# A minibinder against Hexamita inflata calmodulin

The surface that the binder covered on calmodulin from Hexamita inflata was built from several helices and their adjoining loops, and it mixed hydrophobic side chains with acidic ones. The binder, a helical protein of 76 residues, met it mainly through its fourth helix. No binding measurements enter this account: every structure and every effect was predicted.

Target sequence, possibly one domain of the protein: MGCSPSKVKPVISTAEIDLTQKDIDEMFKQLDVNGDTSISAAEVHSLVTSFGVTVNLKTIQILIYCADKSGDGTIQKKEMKHLVELILNIEKMQEEFSKAVDSDNENDVKIEEFEHMKNKLGWDIEVPKKNLNRIEFQELIMKYIQD

Starting binder: SEERRIILDFVEAMKDYLRGRQSEEGLRRLERAAVEVYRELGEASVEELARLLGVPVYPIRIRLRRGAKILREMEQ

Modelled complex:
């Protein structure tokens, strides 16, 4: 199981918002509390939630797997930019989810709305067979980011 | 003051966003607030905004830079 950008293109990159390597390094330094140049799963969770992204444990494990080229279950400084780009894109996808839902009391994206979003964003993914809530939507997108 | 209003508008919009109120209206409110902060203050207020929200500076900086991108696109 691995990350493949060919199926779900990044919608936003660090360059598009002028997020420099210095900014990324400062983020890493703030998260690397023990100074040993690695970030734990708990610190990845804290990072994701500080962006306002609601995630479950499965999503955190996928993010680490995608960014962790060393395979040791932590994020090293050189992997931080990729992790941040993954998080920005998940956040953007959740914003697209919010734009797609019809009302304050309906938290599901309909199949037709997903298909429209898929076509707009150029995703090469299978259209779901049911409406999706926010967590189900996130899990689906993360599946294709893995592949 | 106008600066204070701009800061507080962003703080309230970001609080709502972080609490899970991420409707289209809430997102647009946050976007407009970020654009206004960036237009009037650049990134000078990032530390104050982070302190008022009780969060690290980097999610604030990223929101302001998204606002900067929006502002540039509107002016082209």
């Amino acid at each position: 199981m691995g990350c493949s950008p060919s199926k779900v293109k990044p919608v936003i990159s660090t360059a598009e918002i002028d997020l420099t390597q210095k900014d990324i390094d400062e983020m890493f330094k703030q998260l690397d509390v023990n100074g040993d140049t690695s970030i734990s799963a708990a610190e990845v969770h804290s990072l994701v939630t500080s962006f306002g992204v609601t995630v479950n444990l499965k999503t955190i494990q996928i993010l680490i797997y995608c960014a962790d080229k060393s395979g040791d279950g932590t994020i090293q400084k050189k992997e931080m930019k990729h992790l941040v780009e993954l998080i920005l894109n998940i956040e953007k996808m959740q914003e697209e989810f919010s734009k797609a839902v019809d009302s304050d009391n309906e938290n599901d994206v309909k199949i037709e709305e997903f298909e429209h979003m898929k076509n707009k964003l150029g995703w090469d993914i299978e259209v779901p067979k049911k409406n999706l809530n926010r967590i189900e939507f996130q899990e689906l997108i993360m599946k294709y980011i893995q592949d | 003051s106008e600066e204070r209003r701009i800061i507080l508008d962003f703080v309230e919009a970001m609080k709502d966003y972080l609490r899970g109120r991420q409707s289209e209206e809430g997102l647009r409110r946050l976007e407009r607030a970020a654009v206004e902060v960036y237009r009037e203050l650049g990134e000078a207020s990032v530390e104050e905004l982070a302190r008022l929200l009780g969060v690290p500076v980097y999610p604030i900086r990223i929101r302001l830079r998204r606002g900067a991108k929006i502002l540039r696109e509107m002016e082209q």

Each mutant was made from the template, meaning the best design up to that point, and was compared with it.

## Helix 2, the loops and helix 4

For the mutant carrying p.Leu27Val and p.Arg61Ala, predicted affinity declined sharply. Binder Leu27, in helix 2, had packed against target Glu95, while Arg61, in helix 4, had only grazed target Asp23 and Glu26. Both replacements shortened a side chain, and the second removed a positive charge near acidic residues. The mutant could not be placed reliably on the target, so the cause remained open.

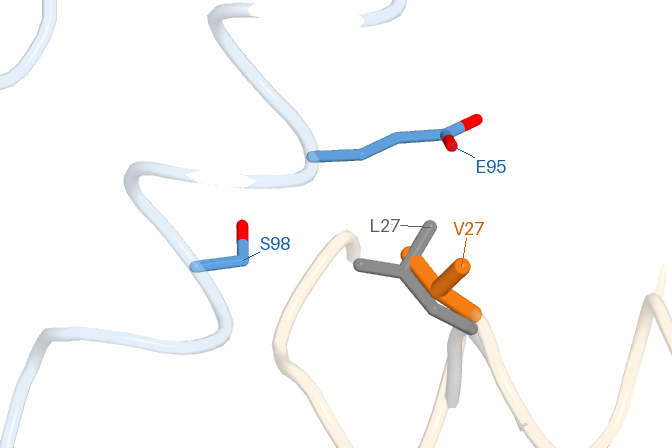
The p.Leu27Val replacement, laid onto the template's pose near target Glu95 and Ser98, with the old side chain gray, the new one orange and target residues blue. These views use one predicted model apiece and draw its polar contacts as dashes; the description keeps to bonds found in a majority of the models.

The binder bearing p.Pro56Tyr and p.Arg66Lys was predicted to engage the target less tightly than the template did. Binder Pro56, in a loop, had lightly brushed target Gln30 and Ser50, and Arg66, in helix 4, had formed salt bridges with target Glu91 and Glu95. Lysine preserved the charge, whereas tyrosine exchanged a backbone restraint for bulk. With no dependable model of the complex, neither could be singled out.

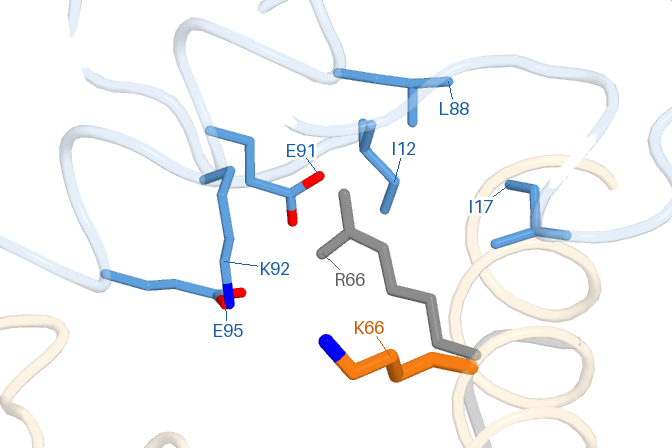
The p.Arg66Lys replacement, laid onto the template's pose near target Ile12, Ile17, Leu88, Glu91 and Glu95.

Together, p.Gln22Glu and p.Arg63His were expected to lower affinity greatly. Binder Gln22, in a loop, had hydrogen-bonded to the backbone of target Gly52 and, through its own backbone, to Ser98. Binder Arg63, in helix 4, had paired with target Glu91 and Glu95. The mutant's position was uncertain, but adding an acid and trading arginine for largely neutral histidine probably suited this acidic surface poorly.

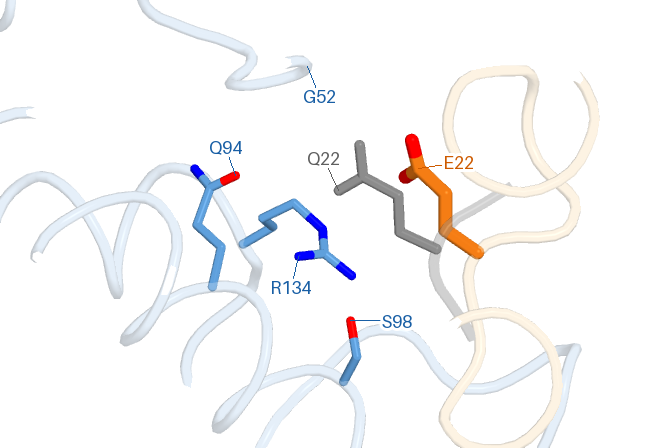
The p.Gln22Glu replacement, laid onto the template's pose near target Gly52, Gln94, Ser98 and Arg134.

With p.Gln22Leu and p.Arg65Ala, computed affinity fell steeply, and no well-defined complex emerged. Leucine had no side-chain donor to offer the backbone of target Gly52. Binder Arg65, in helix 4, had packed on target Ile17, hydrogen-bonded to the Asp18 backbone and formed a salt bridge with Asp23. Alanine was too short and nonpolar to take over, so either replacement could have been costly.

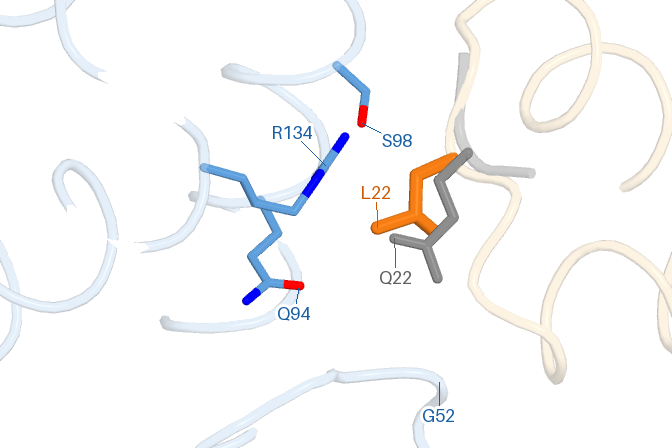
The p.Gln22Leu replacement beside target Gly52, Gln94, Ser98 and Arg134.

The mutant bearing p.Gln22Lys and p.Arg66Phe was predicted to bind more tightly than the template. Binder Lys22 preserved the hydrogen bonds to target Gly52 and Ser98 and also packed against Gly52. Binder Phe66 gave up the salt bridges to target Glu91 and Glu95 and settled against Ile12, Ile17 and Leu88. Covering that hydrophobic patch may have outweighed the lost ion pairs, although the replacements were not tested separately. Both were carried into the new template.

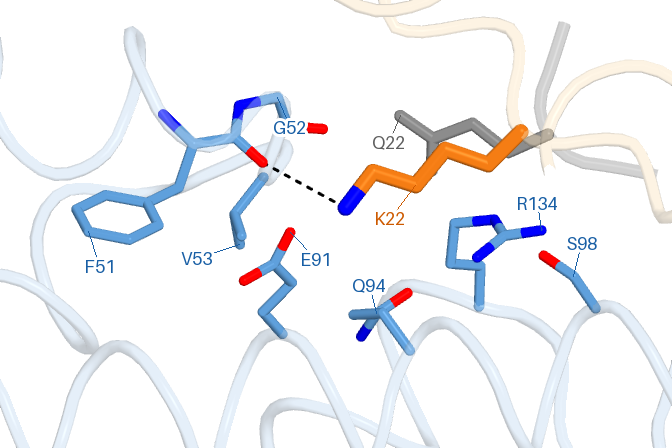
The p.Gln22Lys replacement among target Phe51, Gly52, Gln94, Ser98 and Arg134.

## Along the face of helix 4

The pair p.Glu43Gly and p.Phe66Leu was expected to reduce affinity severely, and it yielded no trustworthy binding mode. Binder Glu43, in helix 3, had made no lasting target contact, but glycine can destabilize a helix. Leucine at position 66 remained hydrophobic, yet offered target Ile12, Ile17 and Leu88 less surface than the ring had. A weakened fold and poorer packing were both plausible.

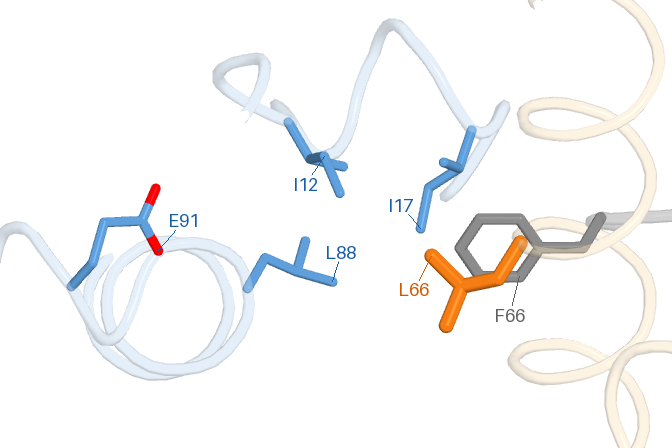
The p.Phe66Leu replacement beside target Ile12, Ile17, Leu88 and Glu91.

For p.Tyr17Ile with p.Arg65Phe, modelled affinity dropped far below the template's. Binder Tyr17, in helix 1, had packed on target Phe51 and hydrogen-bonded to its backbone and to Glu91. Isoleucine lacked both ring and hydroxyl, and phenylalanine could not reproduce the polar bonds from binder Arg65 to target Asp18 and Asp23. The new arrangement was unresolved, but both sites had apparently needed more than hydrophobic bulk.

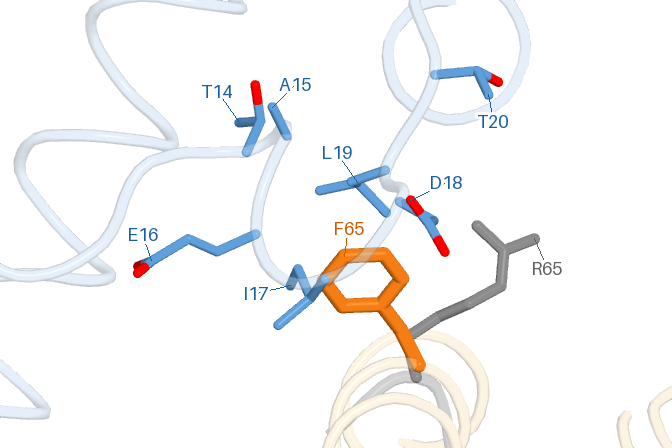
The p.Arg65Phe replacement, laid onto the template's pose near target Glu16, Ile17, Asp18 and Leu19.

The binder bearing p.Phe66Ser and p.Arg72Asn was predicted to hold the target far less tightly, with no settled orientation. Small, polar serine was a poor match for the patch that binder Phe66 had covered. Binder Arg72, further along helix 4, had bonded to the backbone of target Glu16 and paired with Asp18, and asparagine lacked its reach and charge.

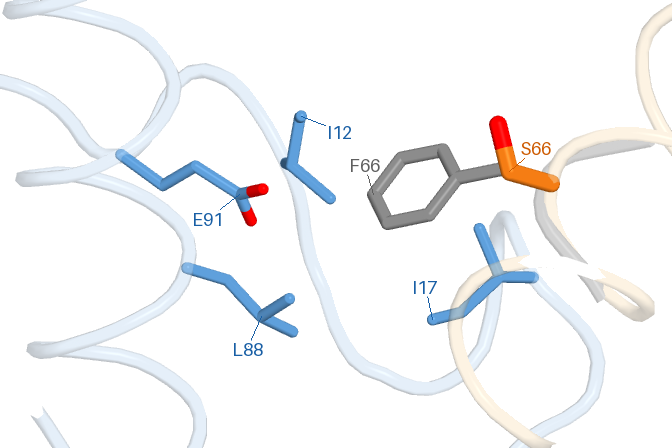
The p.Phe66Ser replacement, laid onto the template's pose near target Ile12, Ile17, Leu88 and Glu91.

Introducing p.Arg63Glu and p.Arg65Trp was expected to cost a great deal of affinity. Binder Arg63 had formed a salt bridge with target Glu91, which glutamate would tend to repel. Tryptophan at position 65 supplied a large ring but no charge for target Asp23. These explanations were inferences, since the mutant could not be positioned with confidence.

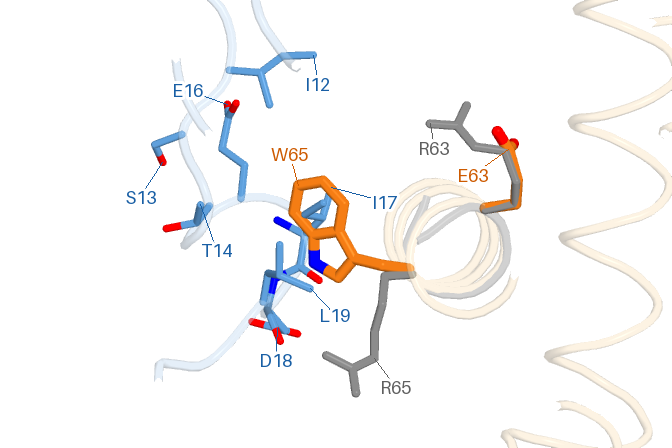
The p.Arg65Trp and p.Arg63Glu replacements, laid onto the template's pose, with target Ile12, Glu16, Ile17, Asp18 and Leu19.

For the p.Arg65Glu and p.Phe66His mutant, predicted affinity declined heavily, and the complex was poorly defined. Glutamate reversed the binder charge that had faced target Asp23. Histidine kept a ring at position 66, but a smaller and more polar one, presumably less suited to target Ile12 and Ile17.

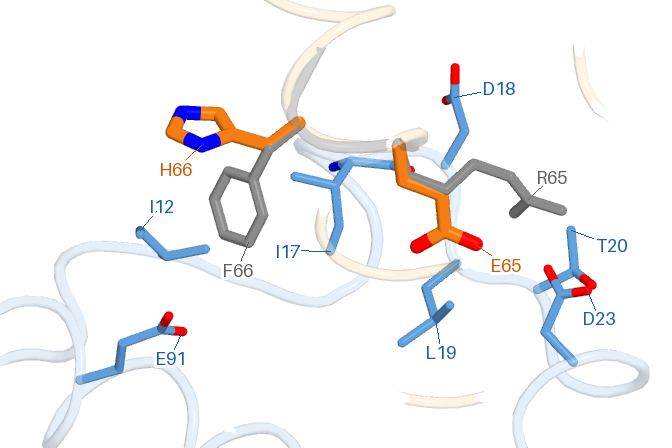
The p.Arg65Glu and p.Phe66His replacements, laid onto the template's pose near target Ile12, Ile17, Asp18 and Asp23.

The binder bearing p.Arg63Ser and p.Arg72Phe was modelled as engaging much less tightly than the template, without a reliable fit to the target. Neither new side chain could form the salt bridge its arginine had made, to target Glu91 and Asp18 respectively. The loss of charge pairing at separate points along helix 4 was a likely cause.

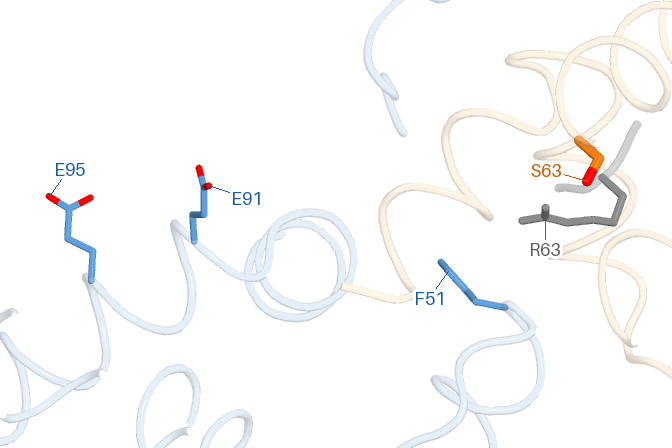
The p.Arg63Ser replacement beside target Phe51, Glu91 and Glu95.

## Helix 2 and the first turns of helix 4

In combination, p.Leu27Ala and p.Val57Phe were expected to lower affinity drastically. Alanine removed most of the binder side chain that had rested on target Glu95. Binder Val57, early in helix 4, had scarcely reached target Gln30, and a ring there may have crowded the interface or the binder itself. No credible complex was obtained to distinguish these possibilities.

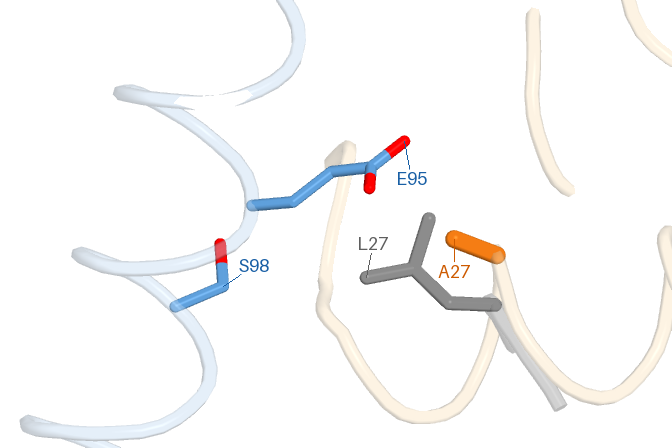
The p.Leu27Ala replacement, laid onto the template's pose near target Glu95 and Ser98.

For the mutant with p.Glu31Arg and p.Arg63Lys, predicted affinity improved. Binder Lys63 maintained the salt bridge to target Glu91, while position 31, in helix 2, made no persistent target contact before or after. The contacts therefore did not explain the gain, although a more positive binder may have complemented the acidic surface better. This mutant became the template.

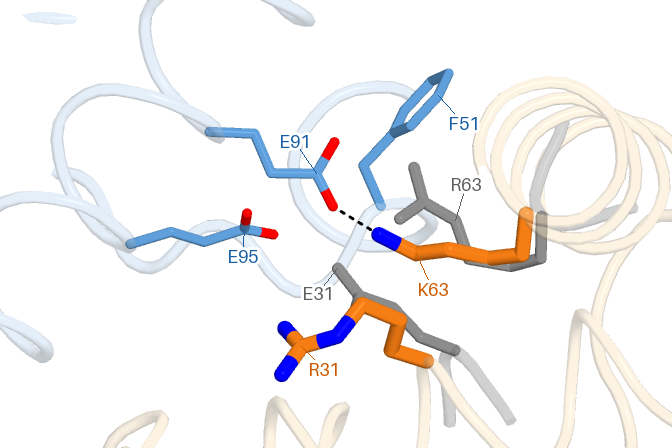
The p.Arg63Lys and p.Glu31Arg replacements with target Phe51, Glu91 and Glu95.

The binder bearing p.Leu27Val and p.Tyr58Phe was predicted to bind about as tightly as the template. Binder Val27 still packed on target Glu95. In helix 4, binder Tyr58 had lain against target Met27, Leu47 and Phe51. Without the hydroxyl, the ring kept Met27 and Phe51, left Leu47 and reached Leu19, Asp23 and Val84, while binder Pro59 gained contact with target Phe51. The repacking brought no net benefit, and the template was retained. Tolerance of valine here cast suspicion on p.Arg61Ala in the first mutant, though the backgrounds differed.

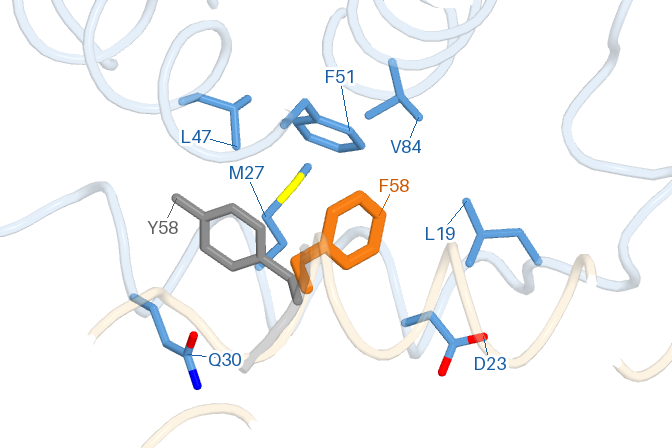
The p.Tyr58Phe replacement among target Leu19, Asp23, Met27, Leu47, Phe51 and Val84.

The replacements p.Arg61His and p.Lys63Glu were expected to weaken binding greatly, and they left the binder's placement in doubt. Binder Arg61 had made only glancing contact with target Asp23, whereas Lys63 had paired with Glu91. Glutamate again set like charges against each other, and histidine probably removed further attraction.

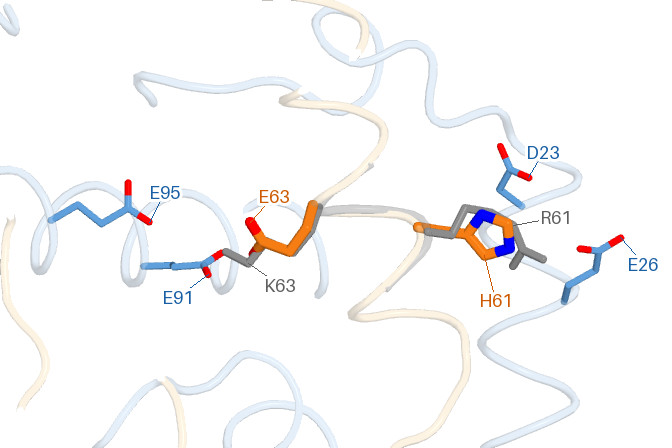
The p.Arg61His and p.Lys63Glu replacements, laid onto the template's pose near target Asp23, Glu26, Glu91 and Glu95.

For p.Glu24Trp with p.Tyr58Phe, computed affinity rose. Binder Glu24, in helix 2, had made a backbone hydrogen bond to target Asp102. Tryptophan instead packed along target Glu95, Lys99 and Asp102, probably using the carbon portions of those charged side chains. Binder Phe58 made the same contacts as in its earlier appearance. Elsewhere, binder Tyr17 exchanged a hydrogen bond to target Glu95 for one to Gln94 and gained packing on Gly52, and binder Lys22 came to rest on target Arg134. The earlier neutral result with Phe58 suggested a role for tryptophan, but no mutant isolated it. Both replacements were kept.

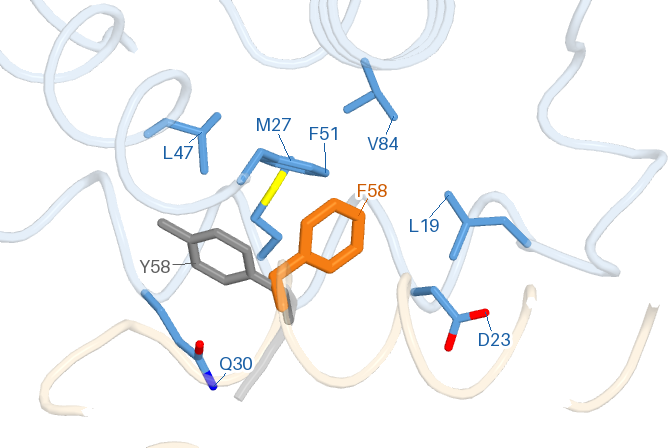
The p.Tyr58Phe replacement with target Leu19, Asp23, Met27, Phe51 and Val84.

## The interface as a whole

That last mutant was the best design overall, predicted to bind far better than the starting binder and with a confidently modelled interface. It carried p.Gln22Lys, p.Glu24Trp, p.Glu31Arg, p.Tyr58Phe, p.Arg63Lys and p.Arg66Phe. In this complex, binder Arg31 also formed a salt bridge with target Glu95.

Final binder: SEERRIILDFVEAMKDYLRGRKSWEGLRRLRRAAVEVYRELGEASVEELARLLGVPVFPIRIKLRFGAKILREMEQ

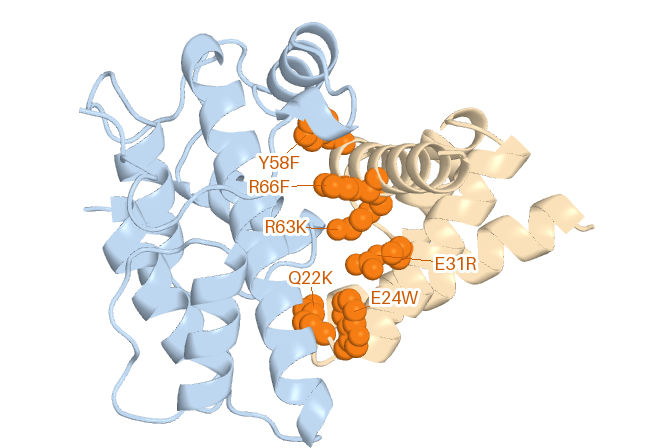
The final complex, with the target pale blue, the binder pale orange and side chains that differ from the start shown as orange spheres.

Because replacements came in pairs, the preference at any single position remained an inference. The predictions favored a hydrophobic face on binder helix 4: an aromatic ring at 58, Pro59 and Ile62 around target Phe51 and its neighbors, and phenylalanine at 66 against target Ile12 and Ile17. Around that face they favored long, basic side chains, with lysine or arginine at 63 for target Glu91, Arg65 for Asp23 and the Asp18 backbone, and Arg72 for Asp18. Beyond helix 4, they favored binder Tyr17 near target Glu91, a hydrogen-bond donor such as lysine at 22 for the Gly52 backbone, tryptophan at 24, leucine or valine at 27, and arginine at 31.

The predictions disfavored designs with an acid at binder position 22, 63 or 65, with leucine, serine or histidine in place of Phe66, or without arginine at 61, 65 or 72. On this target, they favored aromatic rings where there was carbon surface to cover, provided the neighboring acids kept their positive partners.